Client: An arginine on a strand of my target, GEO02512p1 from the melanogaster group, meets two loops of a nanobody. How does the interface look around it?

Target: MANQSKTIWLLSSNLPKLRCHVRTDQPLAALLRQKYAQAFGVATESLILAFDGEKIQEEDTFDSLAMEDNDIVDVVEEC

Starting nanobody: EVQLVESGGGLVQAGGSLRLSCAASGFTSGIYDDYWYRQAPGKQRVVVASISSGGSTHYSNSVKGRFTISRDNAKNTVYLQMNSLKPEDTAVYYCARLVDEPDDTVFHWGQGTQVTVSS

Here is the predicted structure of the unmutated complex.
Amino acid sequence: MANQSKTIWLLSSNLPKLRCHVRTDQPLAALLRQKYAQAFGVATESLILAFDGEKIQEEDTFDSLAMEDNDIVDVVEEC
Amino acid sequence: EVQLVESGGGLVQAGGSLRLSCAASGFTSGIYDDYWYRQAPGKQRVVVASISSGGSTHYSNSVKGRFTISRDNAKNTVYLQMNSLKPEDTAVYYCARLVDEPDDTVFHWGQGTQVTVSS
């Protein structure tokens, strides 16, 4: 079985971190907002995702961001 | 067949303590992150505590300093020690476990146990 998934962690200041599996070539932003919102009951449209201090764009992937297994994506709720 | 079963709920006076247990069965080997959620009447279910597979913990601000999550891997049981209980802690408490699947992570949920804190 080929492993095309990597682990990333969603971390915010006020909610538990959340482990996610992602394919390395798929767009992250919508997927991760949906996973986080479903886990914690927050609004998807209010979530800002960042990696290494830079906002994740809608087209960014694990590969395009040069992420590594178990890297952290920061989650911030926008007012 | 995987199963999570909560126990230890009940009626308690404000200022009192309860210890909830979540017995896990049927899970094969793997990486687990465990959570306690609660749902007060008419409210959305919210997370109050978590413990990752590596043992790191998180607490909501409303319970921080009063509740402690722990896990006994030998007994395959997750606990929530609840101290200094307040009437606003009244809720059904659910244990949840996040497990790995091939291209996803999936939550499994217990049935819930009622905690009622009277003033």

Consultant: All structures and binding effects here are computed, with no experimental measurements behind them. Numbering runs sequentially along each chain. That arginine, R19, forms salt bridges with binder D33 and D100, while binder L98 lies against it. Binder Y35 and V47 cover target P16 and F40, and CDR3 reaches target L18 through H21 and the helix bearing K35 and A39.

Client: What does I31S do in the binder's CDR1?

Consultant: It is predicted to diminish binding sharply. I31 only grazes target R19, yet with serine no reliable pose emerges. That faint contact hardly explains the loss, though the larger side chain may support the loop.

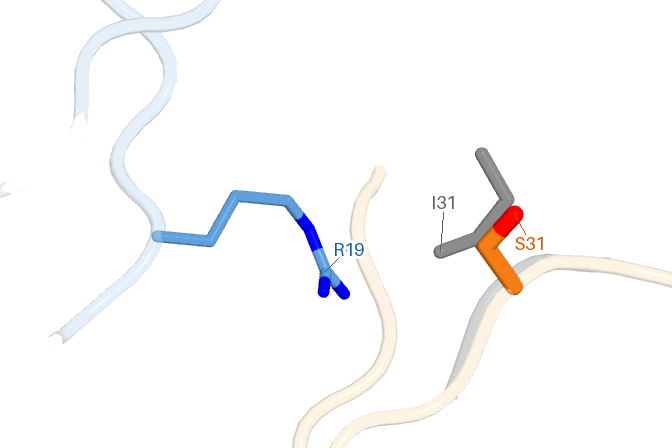
I31S overlaid on the earlier pose near target R19, with the old side chain gray, the new one orange and target residues blue. These views use one predicted model apiece and draw its polar contacts as dashes; the text counts only contacts that most of the models share.

Client: And S52Y, in CDR2?

Consultant: This substitution is expected to enhance affinity, and it gives us the current lead. Serine scarcely reaches target K17, whereas tyrosine rests against W9 and K17 and hydrogen-bonds to the K17 backbone, probably filling unused space. At target R19, binder S53 gains a hydrogen bond, L98 loses its backbone bond, and D100 trades its salt bridge for packing.

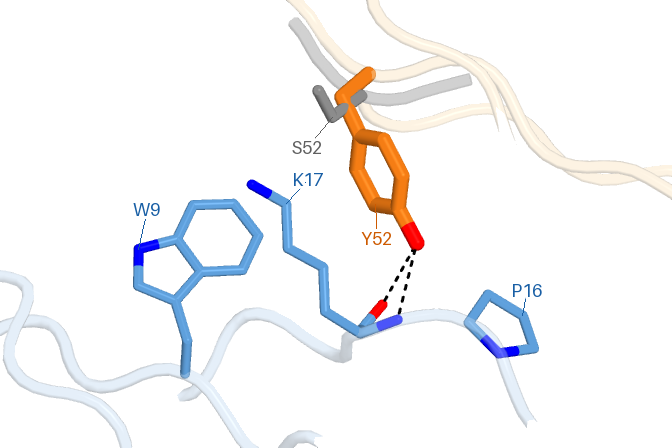
S52Y with target W9, P16 and K17.

Client: What about Y52H at the same position?

Consultant: Histidine is predicted to boost binding further and is carried forward. It touches only target K17 here, but the R19 contacts revert to their starting arrangement, and binder Y35 gains packing against target F40. A smaller ring may cover K17 while letting its neighbours settle better.

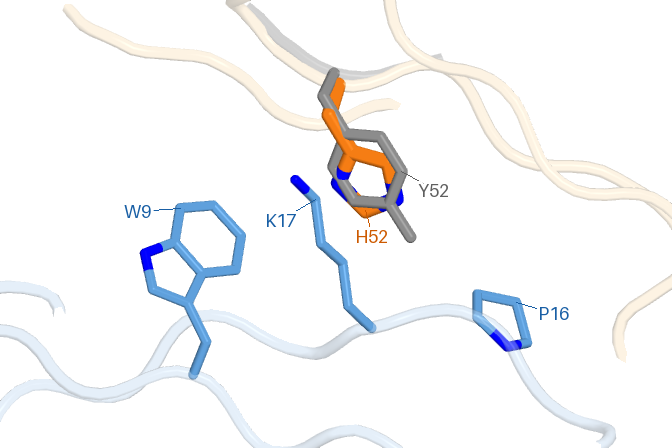
Y52H beside target W9, P16 and K17.

Client: How does L98R fare in CDR3?

Consultant: The variant is expected to be a far weaker binder. Leucine lies against target R19 and bonds to it through the backbone; arginine leaves no dependable pose. A positive charge beside R19 is plausibly unwelcome, and shape may matter too.

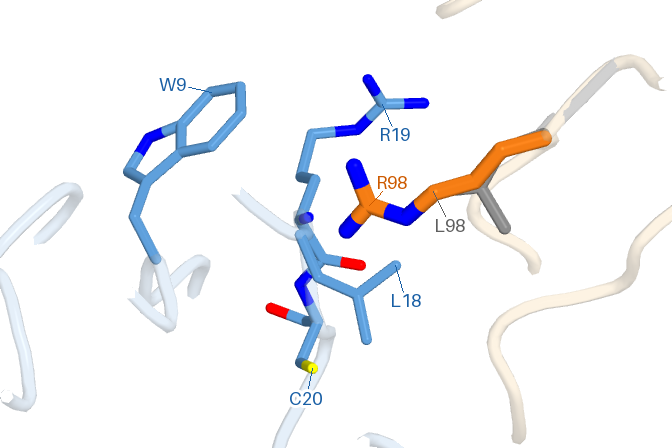
L98R placed on the earlier pose, with target W9, L18, R19 and C20.

Client: Further along that loop, what comes of T105V?

Consultant: It is expected to reduce affinity greatly. Threonine hydrogen-bonds to the target's R19 backbone, nestles against C20 and H21, and bonds to K35 through its own backbone. Valine holds no lasting contact, despite new ones elsewhere, such as binder D33 against target W9. The two side chains are similar in size, which points to the missing hydroxyl.

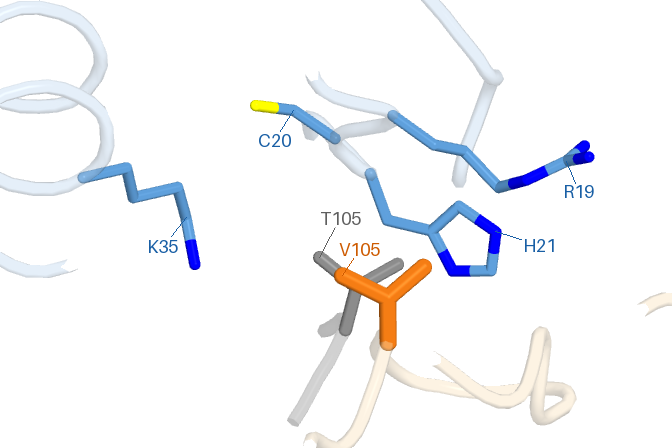
T105V with target R19, C20, H21 and K35.

Client: And P102W, also in CDR3?

Consultant: This step is predicted to diminish binding. The position's backbone hydrogen bond moves from target S5 to H21, and binder L98 and T105 both lose their bonds to target R19. The bulky ring may pull the loop out of alignment with that strand.

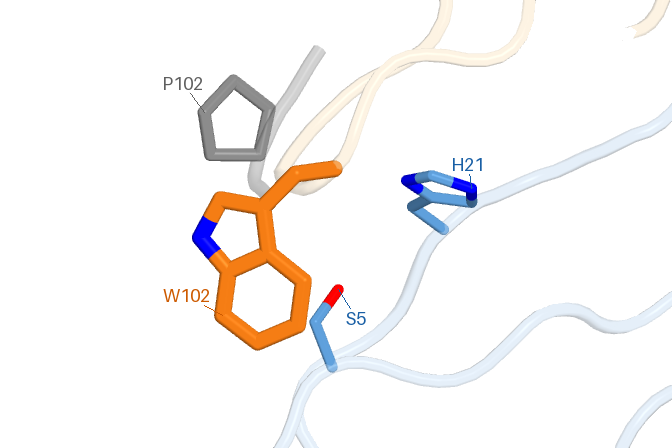
P102W alongside target S5 and H21.

Client: What happens with H58Y in CDR2?

Consultant: Predicted affinity stays about the same, so the current lead keeps histidine. Tyrosine preserves the packing against target L15 and P16, adding contact with N14 and a hydrogen bond to its backbone. The extra contacts bring no evident benefit.

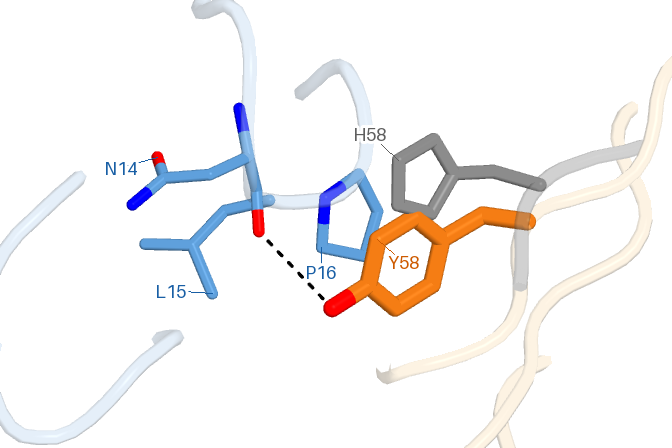
H58Y with target N14, L15 and P16.

Client: How about F107L, at the end of CDR3?

Consultant: A much weaker binder is expected. Phenylalanine spans target L18 and A39, linking strand and helix, while the leucine variant cannot be placed with confidence. Leucine is hydrophobic too, but probably lacks the ring's reach and flat face.

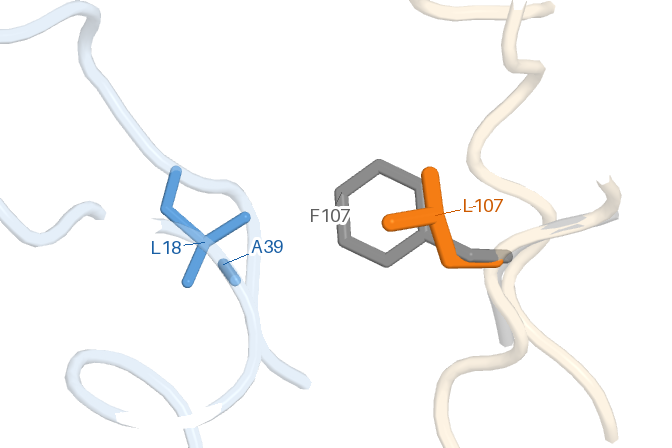
F107L superimposed on the earlier pose, near target L18 and A39.

Client: Suppose H52S and T105P come together?

Consultant: The pair is predicted to diminish binding severely, leaving no trustworthy pose. Serine removes the ring against target K17, and proline removes the hydroxyl near the R19 backbone while constraining CDR3. Earlier steps make both suspect, but their shares cannot be separated.

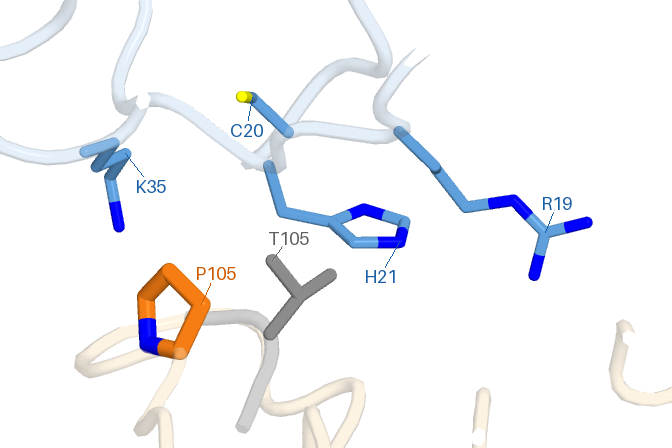
T105P with target R19, C20, H21 and K35.

Client: And S50I combined with L98P?

Consultant: Together they are expected to reduce affinity steeply, again without a reliable pose. In the current lead, S50 in CDR2 sits against target P16, and L98 against target R19. Isoleucine might crowd the first spot or proline distort CDR3; either could be responsible.

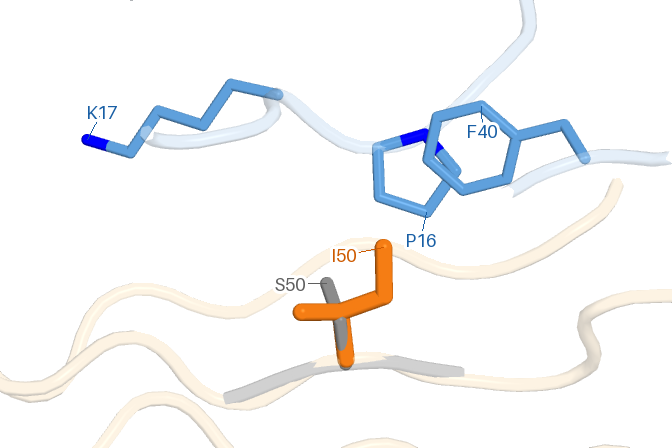
S50I overlaid on the earlier pose, with target P16, K17 and F40.

Client: What does D33E do in CDR1?

Consultant: It is predicted to diminish binding greatly. Aspartate forms a salt bridge with target R19, and glutamate yields no convincing complex. Since the charge is unchanged, the extra methylene presumably puts the carboxylate where it fits poorly.

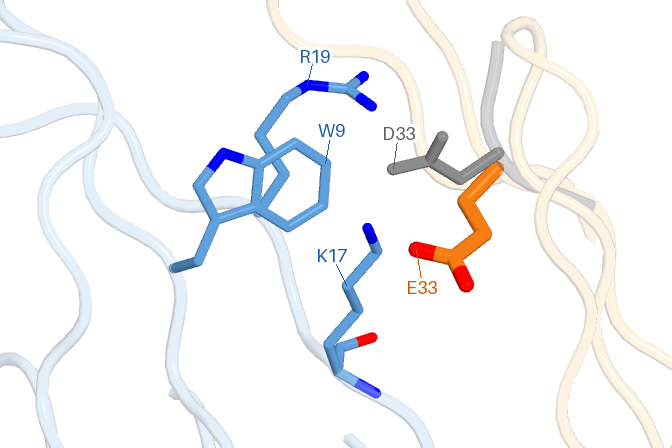
D33E set on the earlier pose, beside target W9, K17 and R19.

Client: Back in CDR3, what about T105I?

Consultant: This variant is expected to be a far weaker binder. The pose shifts, and isoleucine leans on target L18, K35 and Q38 without threonine's hydrogen bonds. Binder L98 and D104 also lose backbone bonds to the target. As with valine, a hydrophobic group seems a poor replacement for the hydroxyl.

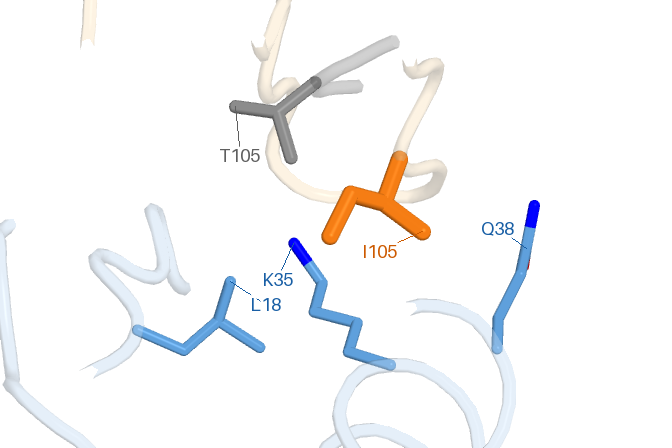
T105I with target L18, K35 and Q38, the old binder overlaid on the new pose.

Client: How does E101A compare?

Consultant: It is expected to reduce affinity. This CDR3 position's backbone bond switches from target H21 to K35. At target R19, binder S53 gains a hydrogen bond, but the L98 backbone bond and D100 salt bridge disappear. Glutamate's own contact is through its backbone, so the effect may be indirect, through loop shape or charge.

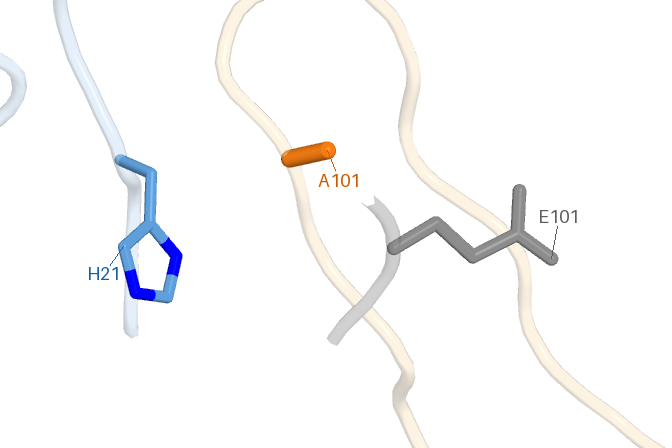
E101A near target H21, the old binder overlaid on the new pose.

Client: And next door, P102A?

Consultant: Binding is predicted to be essentially unchanged, and the current lead stands. Alanine gives up the bond to target S5 and merely brushes H21. Binder E101 and D104 lose backbone bonds to target H21, while binder I31 settles against target R19. Proline itself appears dispensable.

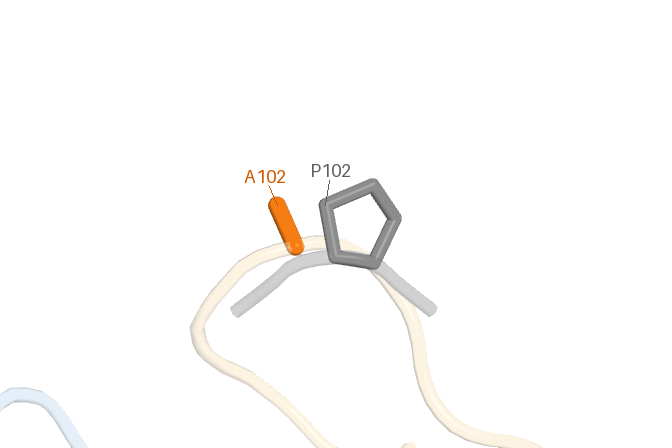
P102A, with no target residue close enough to be drawn.

Client: What follows from H58M in CDR2?

Consultant: This substitution is predicted to diminish binding sharply. Histidine covers target L15 and P16, whereas methionine meets L11, P16 and K17, and binder Y35 loses its packing against target P16 and F40. Given that tyrosine is tolerated at binder position 58, a flat ring there may keep this patch organized.

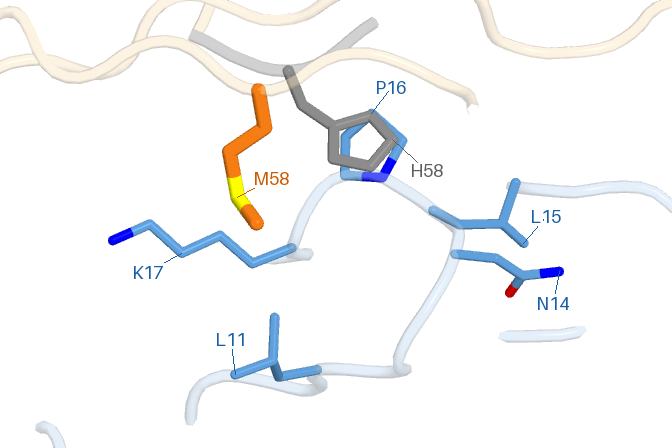
H58M among target L11, N14, L15, P16 and K17.

Client: What about I31W together with P102D?

Consultant: The combination is expected to be a stronger binder and becomes the current lead. Tryptophan lies against target R19, which isoleucine only grazed, while D102 loses proline's bond to target S5 and has no stable partner. The binder's L98 and E101 backbone bonds and D100 salt bridge also go. An indole suits arginine's flat, charged end, which may explain the gain, but neither substitution appears alone.

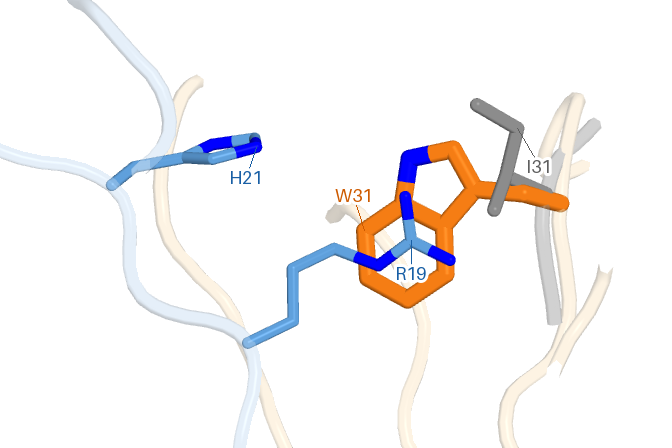
I31W with target R19 and H21.

Client: And L98I on that background?

Consultant: It is expected to reduce affinity greatly. Leucine presses against target R19, but isoleucine only skims L18 in a shifted pose. Binder H52 and T105 lose the bonds they make in the current lead to the target's K17 and R19 backbones. Branching nearer the backbone apparently spoils a close fit.

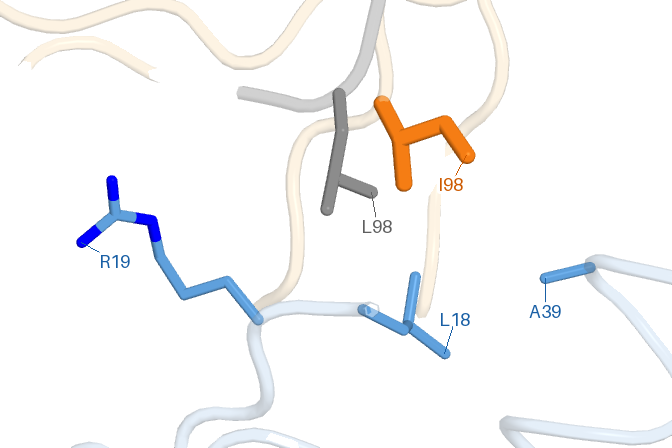
L98I beside target L18, R19 and A39.

Client: Which design comes out best overall?

Consultant: The one carrying I31W, S52H and P102D. It has a confidently modelled interface and is expected to be a far stronger binder than the start.

Its sequence: EVQLVESGGGLVQAGGSLRLSCAASGFTSGWYDDYWYRQAPGKQRVVVASIHSGGSTHYSNSVKGRFTISRDNAKNTVYLQMNSLKPEDTAVYYCARLVDEDDDTVFHWGQGTQVTVSS

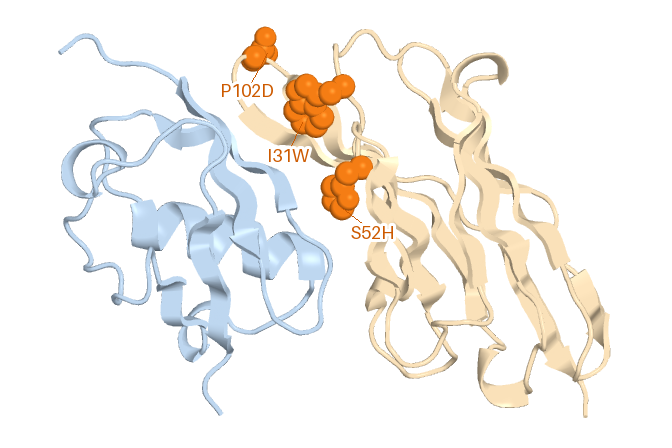
The whole final complex, with the target pale blue, the binder pale orange and side chains that differ from the start as orange spheres.

Client: So what does this target want from a binder?

Consultant: The predictions favor a close fit along the target's stretch from L15 to H21. Around target R19, they prefer the binder's short acidic D33, leucine at 98 and a large side chain at 31, with tryptophan supported only alongside D102. Binder T105 offers a hydroxyl to the strand's backbone, and F107 an aromatic bridge between target L18 and A39.

Against the target's L15 to K17 loop, they favor rings: histidine ahead of tyrosine at binder position 52, and either at 58, with Y35 and V47 covering target P16 and F40. Binder position 102 is more forgiving, though tryptophan is disfavored, and glutamate is preferred to alanine at 101. They argue against serine at 31, arginine at 98, methionine at 58 and hydrophobic replacements at 105. Even conservative substitutions such as D33E, L98I and F107L are predicted to cost much affinity, so preserving charge or hydrophobicity without shape appears insufficient.